# Editing a minibinder against an MmcQ/YjbR family protein

The target was an MmcQ/YjbR family DNA-binding protein from Actinomycetota.

Target sequence: MVTWQRVAEIARELPEIEETTSWGRPSFAVRGKKFAGLSTRHDGAMWTRCDREERPLLVASNPDAYRLTPHFEASPAFLLIWLEHIDEDEVRERLIDAWLIQAPKRLAAQHDFD

Starting binder sequence: MKEKAKEIVELLKKLSPKELREVLLDIADENMPFIDDLEEIAKLAIEMVEEGSEEAEKKLEKLLEKIFEKGMNFEYMKRMLKEKINQ

Predicted starting complex, target first:
Amino acid sequence: MVTWQRVAEIARELPEIEETTSWGRPSFAVRGKKFAGLSTRHDGAMWTRCDREERPLLVASNPDAYRLTPHFEASPAFLLIWLEHIDEDEVRERLIDAWLIQAPKRLAAQHDFD
Amino acid sequence: MKEKAKEIVELLKKLSPKELREVLLDIADENMPFIDDLEEIAKLAIEMVEEGSEEAEKKLEKLLEKIFEKGMNFEYMKRMLKEKINQ
Repeated sequence: MVTWQRVAEIARELPEIEETTSWGRPSFAVRGKKFAGLSTRHDGAMWTRCDREERPLLVASNPDAYRLTPHFEASPAFLLIWLEHIDEDEVRERLIDAWLIQAPKRLAAQHDFD
Repeated sequence: MKEKAKEIVELLKKLSPKELREVLLDIADENMPFIDDLEEIAKLAIEMVEEGSEEAEKKLEKLLEKIFEKGMNFEYMKRMLKEKINQ
């Protein structure tokens, strides 16, 4: 279980973080490209950008944390994350992966995420 | 794409501001790549309905043309709007 407040603190550690909104809910971007945000539609959930080939593996690995809704399933490059069922270390990994997807390759190459 | 966008505009005019926000949020959840475009569509549609703004209507039509050119599913959006109208 992790709070949105803690998620936001973790996201702010990422390079060149930009804080913005989608539908009035907080979201994060890098160089103008959004990669994560608080879900407007699903209470207790957030979304991130996700590698579409990895999404099925993540869902299988932790179904409670990554449970897809029928409508959200149709957005395969995005991940829905249920904050009640995920821990801080795993959220950090999801945020780093989402940032890497949206960040320019040259910027991403300047940073090493353990 | 002009004809598709005009058809959607006419459907949007049949909905209240509350209904517009509700249905366009549902559409956005299924179409996450268009989440920000759909937020702007909702703002323009509400302005069109509440204020009768012809400028908002023109901007709305152009934005709809743009998202349909980018691959937003017209038949899905049309079906969702018609279902909301008939509730």

All structures and effects on binding here were computed, reflecting a model's assessment of each interface rather than any measurement.

1. The first mutant, E39M, came out far behind the starting design, the initial reference, in the prediction. In the binder's third helix, E39 had rested against the target's W23 and hydrogen bonded to its backbone. Methionine cannot make that polar link, which may be why the model could no longer place the binder reliably.

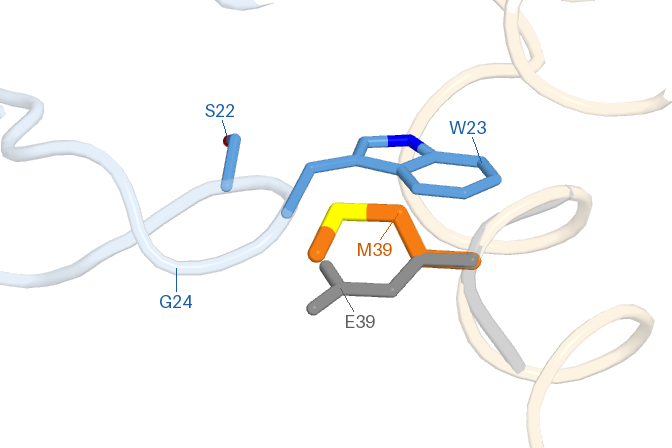
Close-up of E39M on the earlier design's pose near target S22, W23 and G24, with the old side chain gray, the new one orange and target residues blue. Dashes in these pictures mark polar contacts in a single prediction; the discussion ignores those that don't recur across predictions.

2. I35M, also in the third helix, ranked about level with the reference and was not kept. Methionine preserved isoleucine's contact with target S22 and its backbone hydrogen bond to W23, but traded packing against W23 for W47. Binder D29 and D36 lost their hydrogen bonds to target H42 and S22, respectively, so gains and losses may have cancelled.

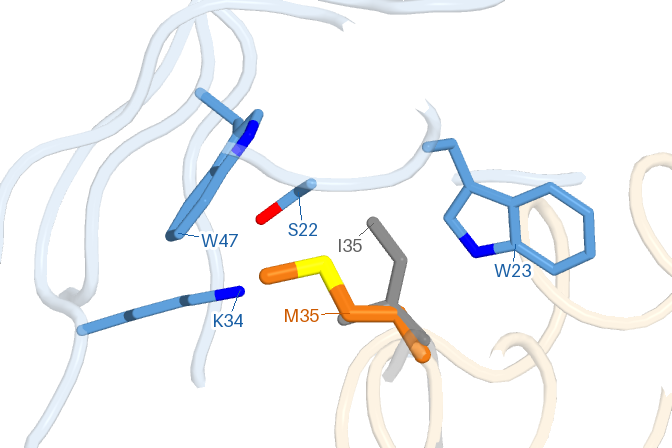
I35M with target S22, W23, K34 and W47.

3. With P33Y, the binder ranked higher, and this mutant became the reference. Proline, in the loop between the second and third helices, had lain against target F78, whereas tyrosine only grazed it. That contact does not explain the gain; removing proline's backbone constraint may have let the loop settle better.

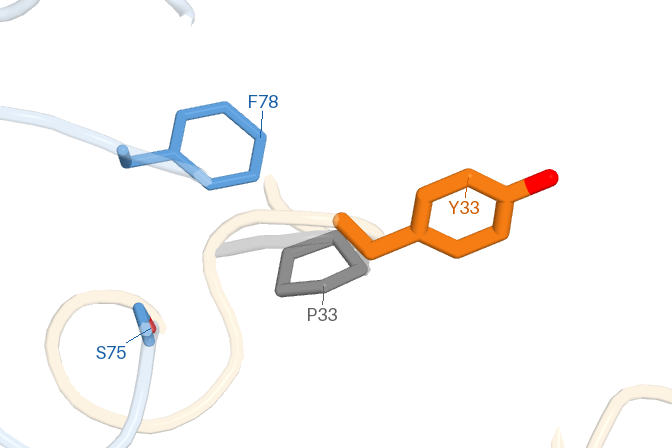
P33Y beside target S75 and F78.

4. The loop edit M32Y came out behind in the prediction. Methionine had nestled among target W47, F72, S75 and F78. Tyrosine kept the aromatic neighbors and the backbone hydrogen bond to S75, but no longer packed against that serine. Binder D29 swapped its bonds to target H42 and S75 for bonds to T40 and R41, and binder E30 left target A74. A rigid ring probably fitted this pocket less well than a flexible chain.

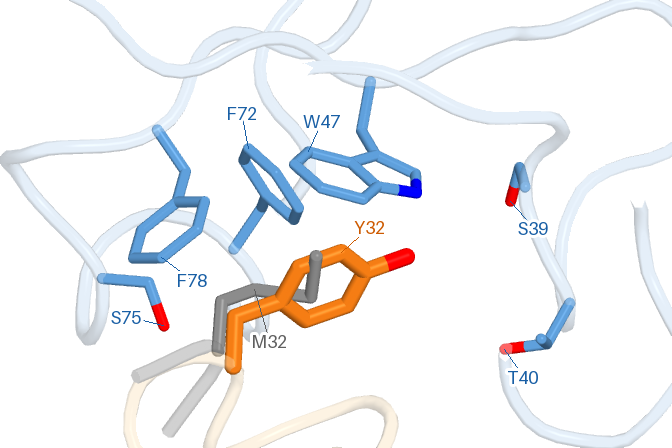
M32Y among target W47, F72, S75 and F78.

5. A28I, D29Y and Y33W together ranked far lower, leaving no dependable model of the complex. In the second helix, A28 had touched target W23, while D29 had met R41 and bonded to H42 and S75. All the replacements were bulkier, so crowding is plausible, but no single edit could be blamed.

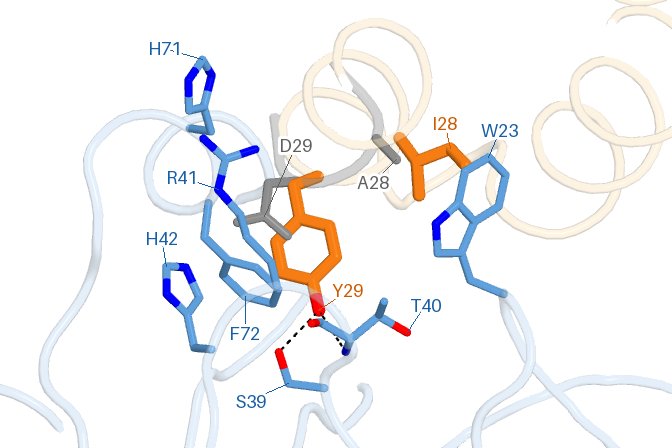
D29Y and A28I near target W23, R41, H42, H71 and F72.

6. The mutant combining E30L, M32P and D36S also fell far behind, and its binding position was uncertain. The edits removed the side chains that had hydrogen bonded to target H71, filled the aromatic pocket and formed a salt bridge with target K34, respectively. Proline also lacks a backbone NH, which might have disturbed the loop's bonding to target S75.

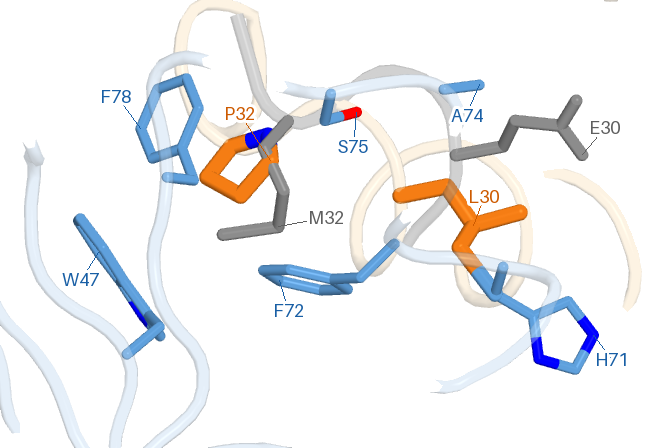
M32P and E30L with target W47, H71, F72, S75 and F78.

7. A28Y, L38I and Y76F put the binder far behind in the prediction. Y28 reached target T40 as well as W23, I38 in the third helix drew closer to W23, and binder I35 gained contacts with target S22 and W47. F76, in the fifth helix, lost tyrosine's faint touch on target H71. The contacts leave the drop unexplained, but more packing evidently did not ensure a higher rank.

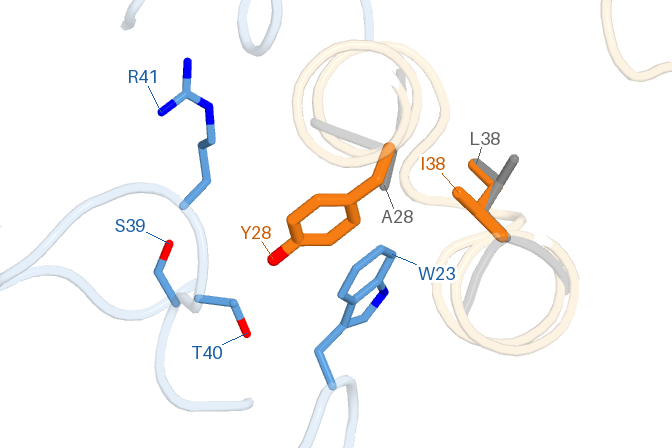
A28Y and L38I beside target W23, T40 and R41.

8. Combining L24A, A28I and E39L gave a much lower rank and no trustworthy placement. All the original residues had bordered target W23, though L24, in the second helix, only marginally. Like methionine earlier, leucine at 39 could not replace glutamate's hydrogen bond to the W23 backbone. That loss might have been enough, although the other edits were not separated from it.

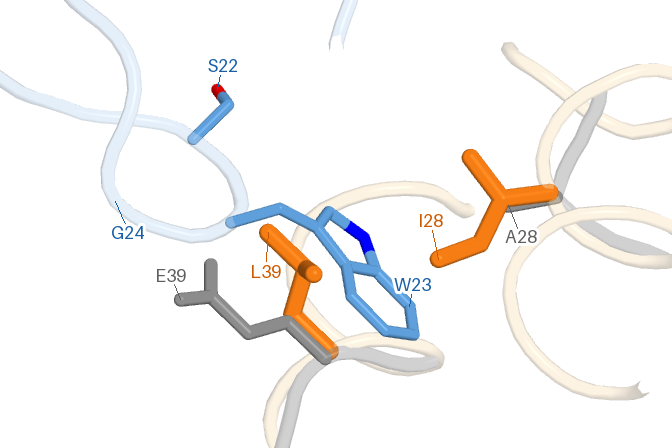
E39L and A28I on the earlier design's pose, near target S22, W23 and G24.

9. D26F, in the second helix, ranked lower than the reference. Aspartate's salt bridge with target R41 gave way to simple packing by phenylalanine. Binder E30 took up a salt bridge with R41 but left target A74, while binder D29 exchanged its bonds to target H42 and S75 for one to T40. An acid at 26 seemed to satisfy the arginine and leave its neighbors free for other partners.

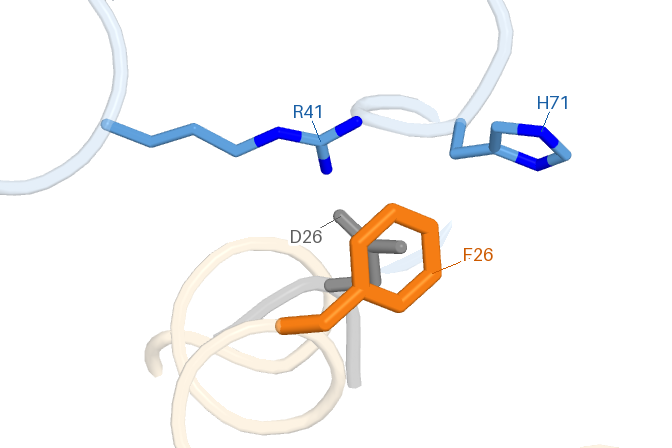
D26F with target R41 and H71.

10. The prediction put D26I, D29M and E39K far behind, without settling on a bound arrangement. These edits removed the acids that had bonded to target R41, H42 and the W23 backbone, respectively. Lysine also reversed the charge at 39. The result fitted a need for acidic groups along this face, without showing which mattered most.

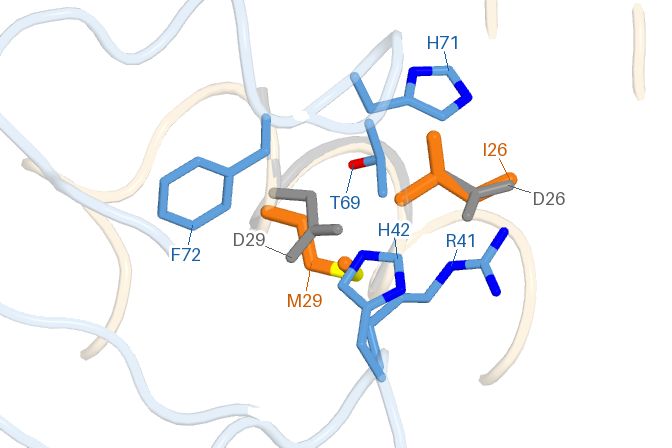
D29M and D26I on the earlier design's pose, near target R41, H42 and H71.

11. L24N came out behind the reference. Asparagine made fuller contact with target W23 than leucine had, yet binder L25 lost touch with target T40, and binder D29 lost its bonds to target H42 and S75. A polar residue here may have shifted the second helix, costing more than the added contact was worth.

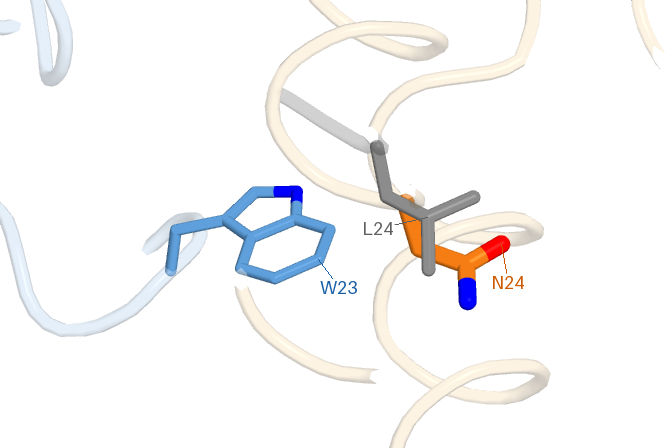
L24N next to target W23.

12. L24F left the ranking essentially unchanged, and leucine was retained. Phenylalanine also turned the marginal contact with target W23 into real packing, this time without losses elsewhere. Taken with L24N, this suggested that the position preferred a hydrophobic residue but earned little from touching the tryptophan.

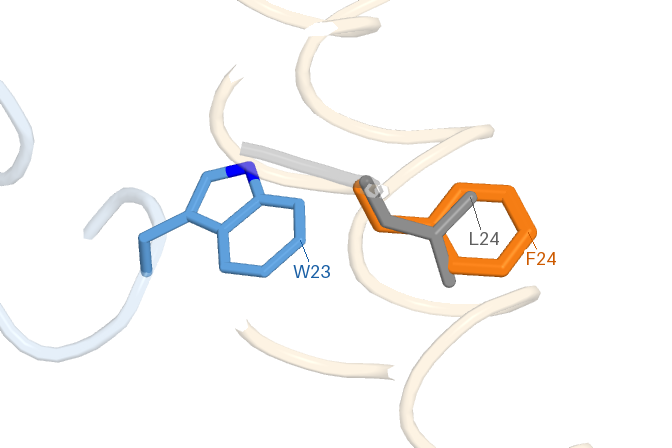
L24F next to target W23.

13. For D29Q, the predicted rank was lower. Glutamine still lay against target R41 and found a hydrogen bond to T40, but gave up aspartate's hydrogen bond to H42 and its backbone bond to S75. A neutral amide was probably a poorer match than a carboxylate for this arginine and histidine patch.

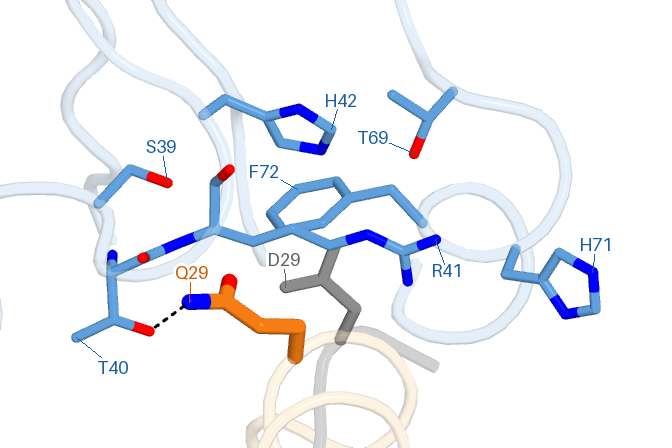
D29Q among target T40, R41, H42, T69 and H71.

14. D36E, in the third helix, ranked far lower despite being a conservative edit. Glutamate kept both the packing and the salt bridge with target K34, but lost aspartate's hydrogen bond to target S22. That bond had also vanished in I35M at no clear cost, so it hardly explains the drop alone. The longer side chain may simply have fitted badly.

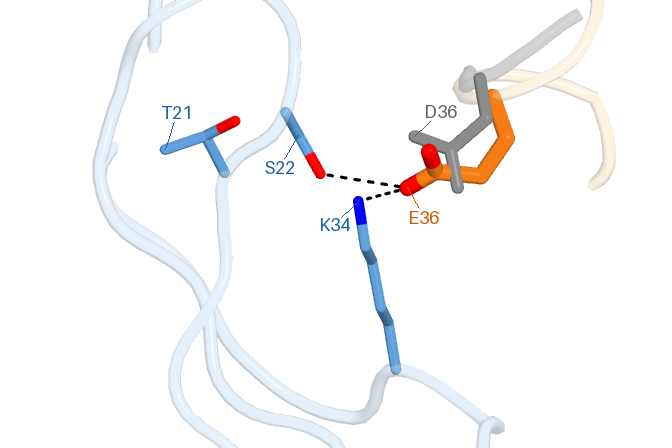
D36E with target T21, S22 and K34.

15. The mutant carrying N31T, M32L and I35Y came out far behind, and the model could not dock it with confidence. Loop residues N31 and M32 had made backbone hydrogen bonds to target S75, and I35 one to W23. Branched side chains in the loop or a large ring at 35 could have upset this close backbone approach, but their effects could not be told apart.

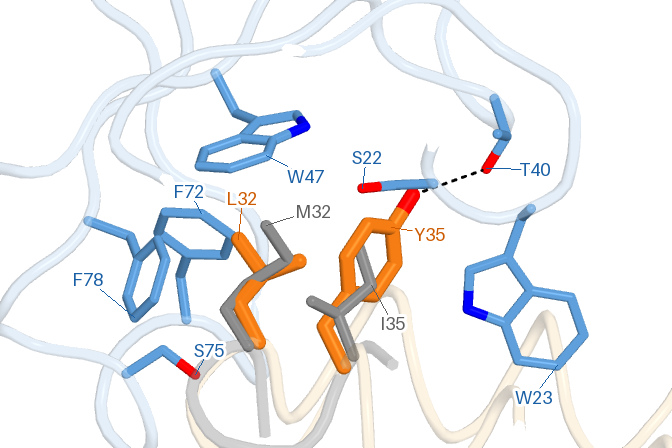
M32L and I35Y with target W23, W47, F72, S75 and F78.

16. N31H, Y33L and E39I likewise ranked much lower, with no reliable bound structure. Binder N31 had bonded through its backbone to target S75, and Y33 had only brushed target F78. Isoleucine at 39 again removed the hydrogen bond to the target's W23 backbone, a likely contributor, though the loop edits may have added to the damage.

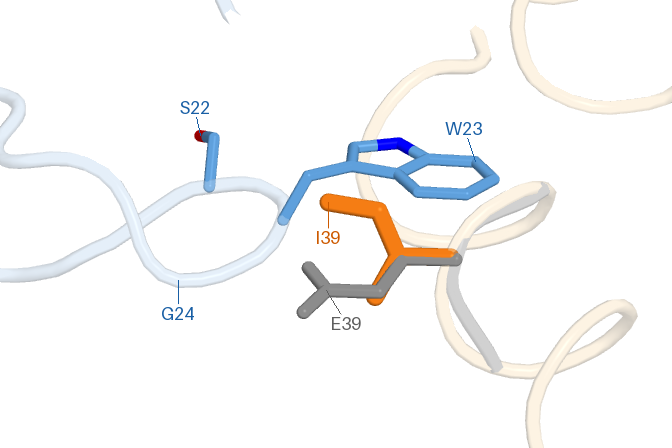
E39I on the earlier design's pose, near target S22, W23 and G24.

17. D29E, Y33E and I35S together came out ahead in the prediction and were carried into a new reference. E29 kept aspartate's contacts, added a hydrogen bond to target T69, and lay against H42, H71 and F72. E33 restored packing with target F78, and S35 replaced isoleucine's packing and backbone bond to W23 with a side-chain hydrogen bond. Binder L25 also reached target R41, and binder E39 met S22. Extra reach with the charge preserved is an appealing explanation at 29, since equally long glutamine had ranked lower, but no mutant isolated any of these edits.

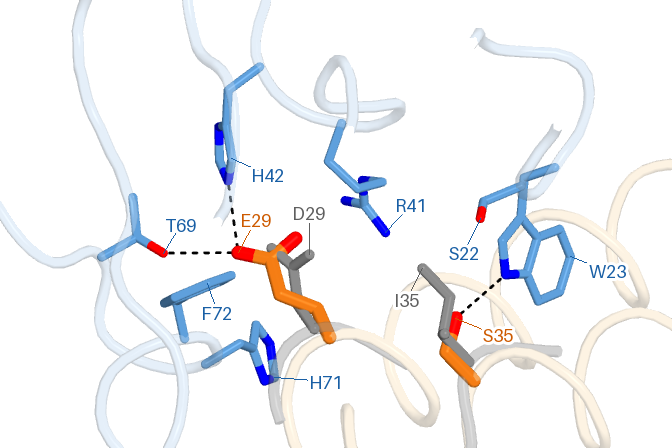
D29E and I35S with target W23, R41, H42, T69, H71 and F72.

18. E30L, in the second helix, ranked lower than the new reference. Leucine still touched target H71 and kept the backbone bond to S75, but lost glutamate's hydrogen bond to H71 and its contact with A74. Binder N31 also lost its backbone bond to target S75. The carboxylate probably helped hold the end of the helix and the adjoining loop in place.

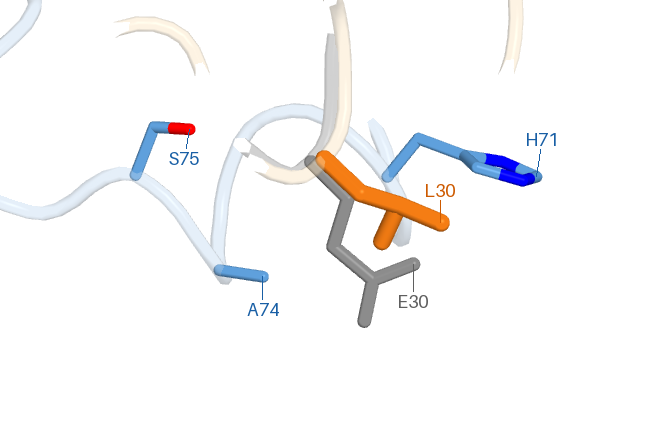
E30L beside target H71, A74 and S75.

The best design overall was mutant 17, which differed from the start by D29E, P33E and I35S, the last edit at 33 having superseded P33Y. It ranked far higher than the starting design, with a confidently predicted interface.

Final binder sequence: MKEKAKEIVELLKKLSPKELREVLLDIAEENMEFSDDLEEIAKLAIEMVEEGSEEAEKKLEKLLEKIFEKGMNFEYMKRMLKEKINQ

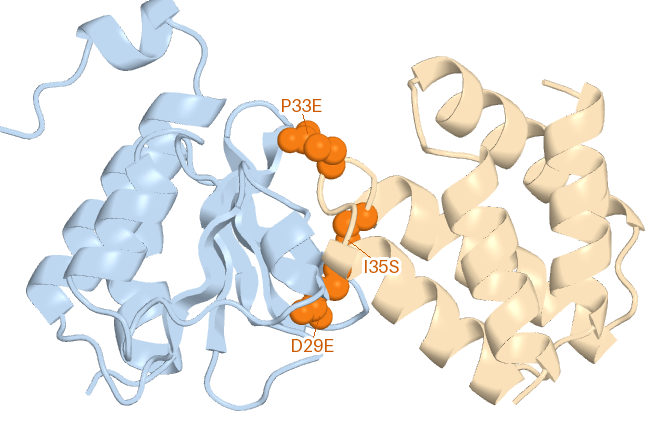
The whole final complex, with the target pale blue, the binder pale orange and side chains that differ from the start as orange spheres.

For this target, the predictions favored well-placed acidic side chains around a compact hydrophobic contact. On the binder, that meant aspartate at 26 for target R41, glutamate at 29 for H42 and T69, glutamate at 30 for H71, and the shorter aspartate at 36 for K34. Glutamate at 39, bonded to the target's W23 backbone, looked especially important, as every mutant that replaced it fell far behind.

Flexible methionine was favored at binder position 32, among target W47, F72 and F78, with the binder backbone from 29 to 32 bonded to target S75. Binder L25, A28 and A42 supplied nonpolar packing around target W23. Positions 33 and 35 were more forgiving, with glutamate and serine in the best design, while 24 accepted leucine or phenylalanine.

The predictions argued against neutralizing the interface acids, lengthening 36, or placing tyrosine at 32 or asparagine at 24. Bulk at 28 also appeared unfavorable, though it was only tried alongside other edits.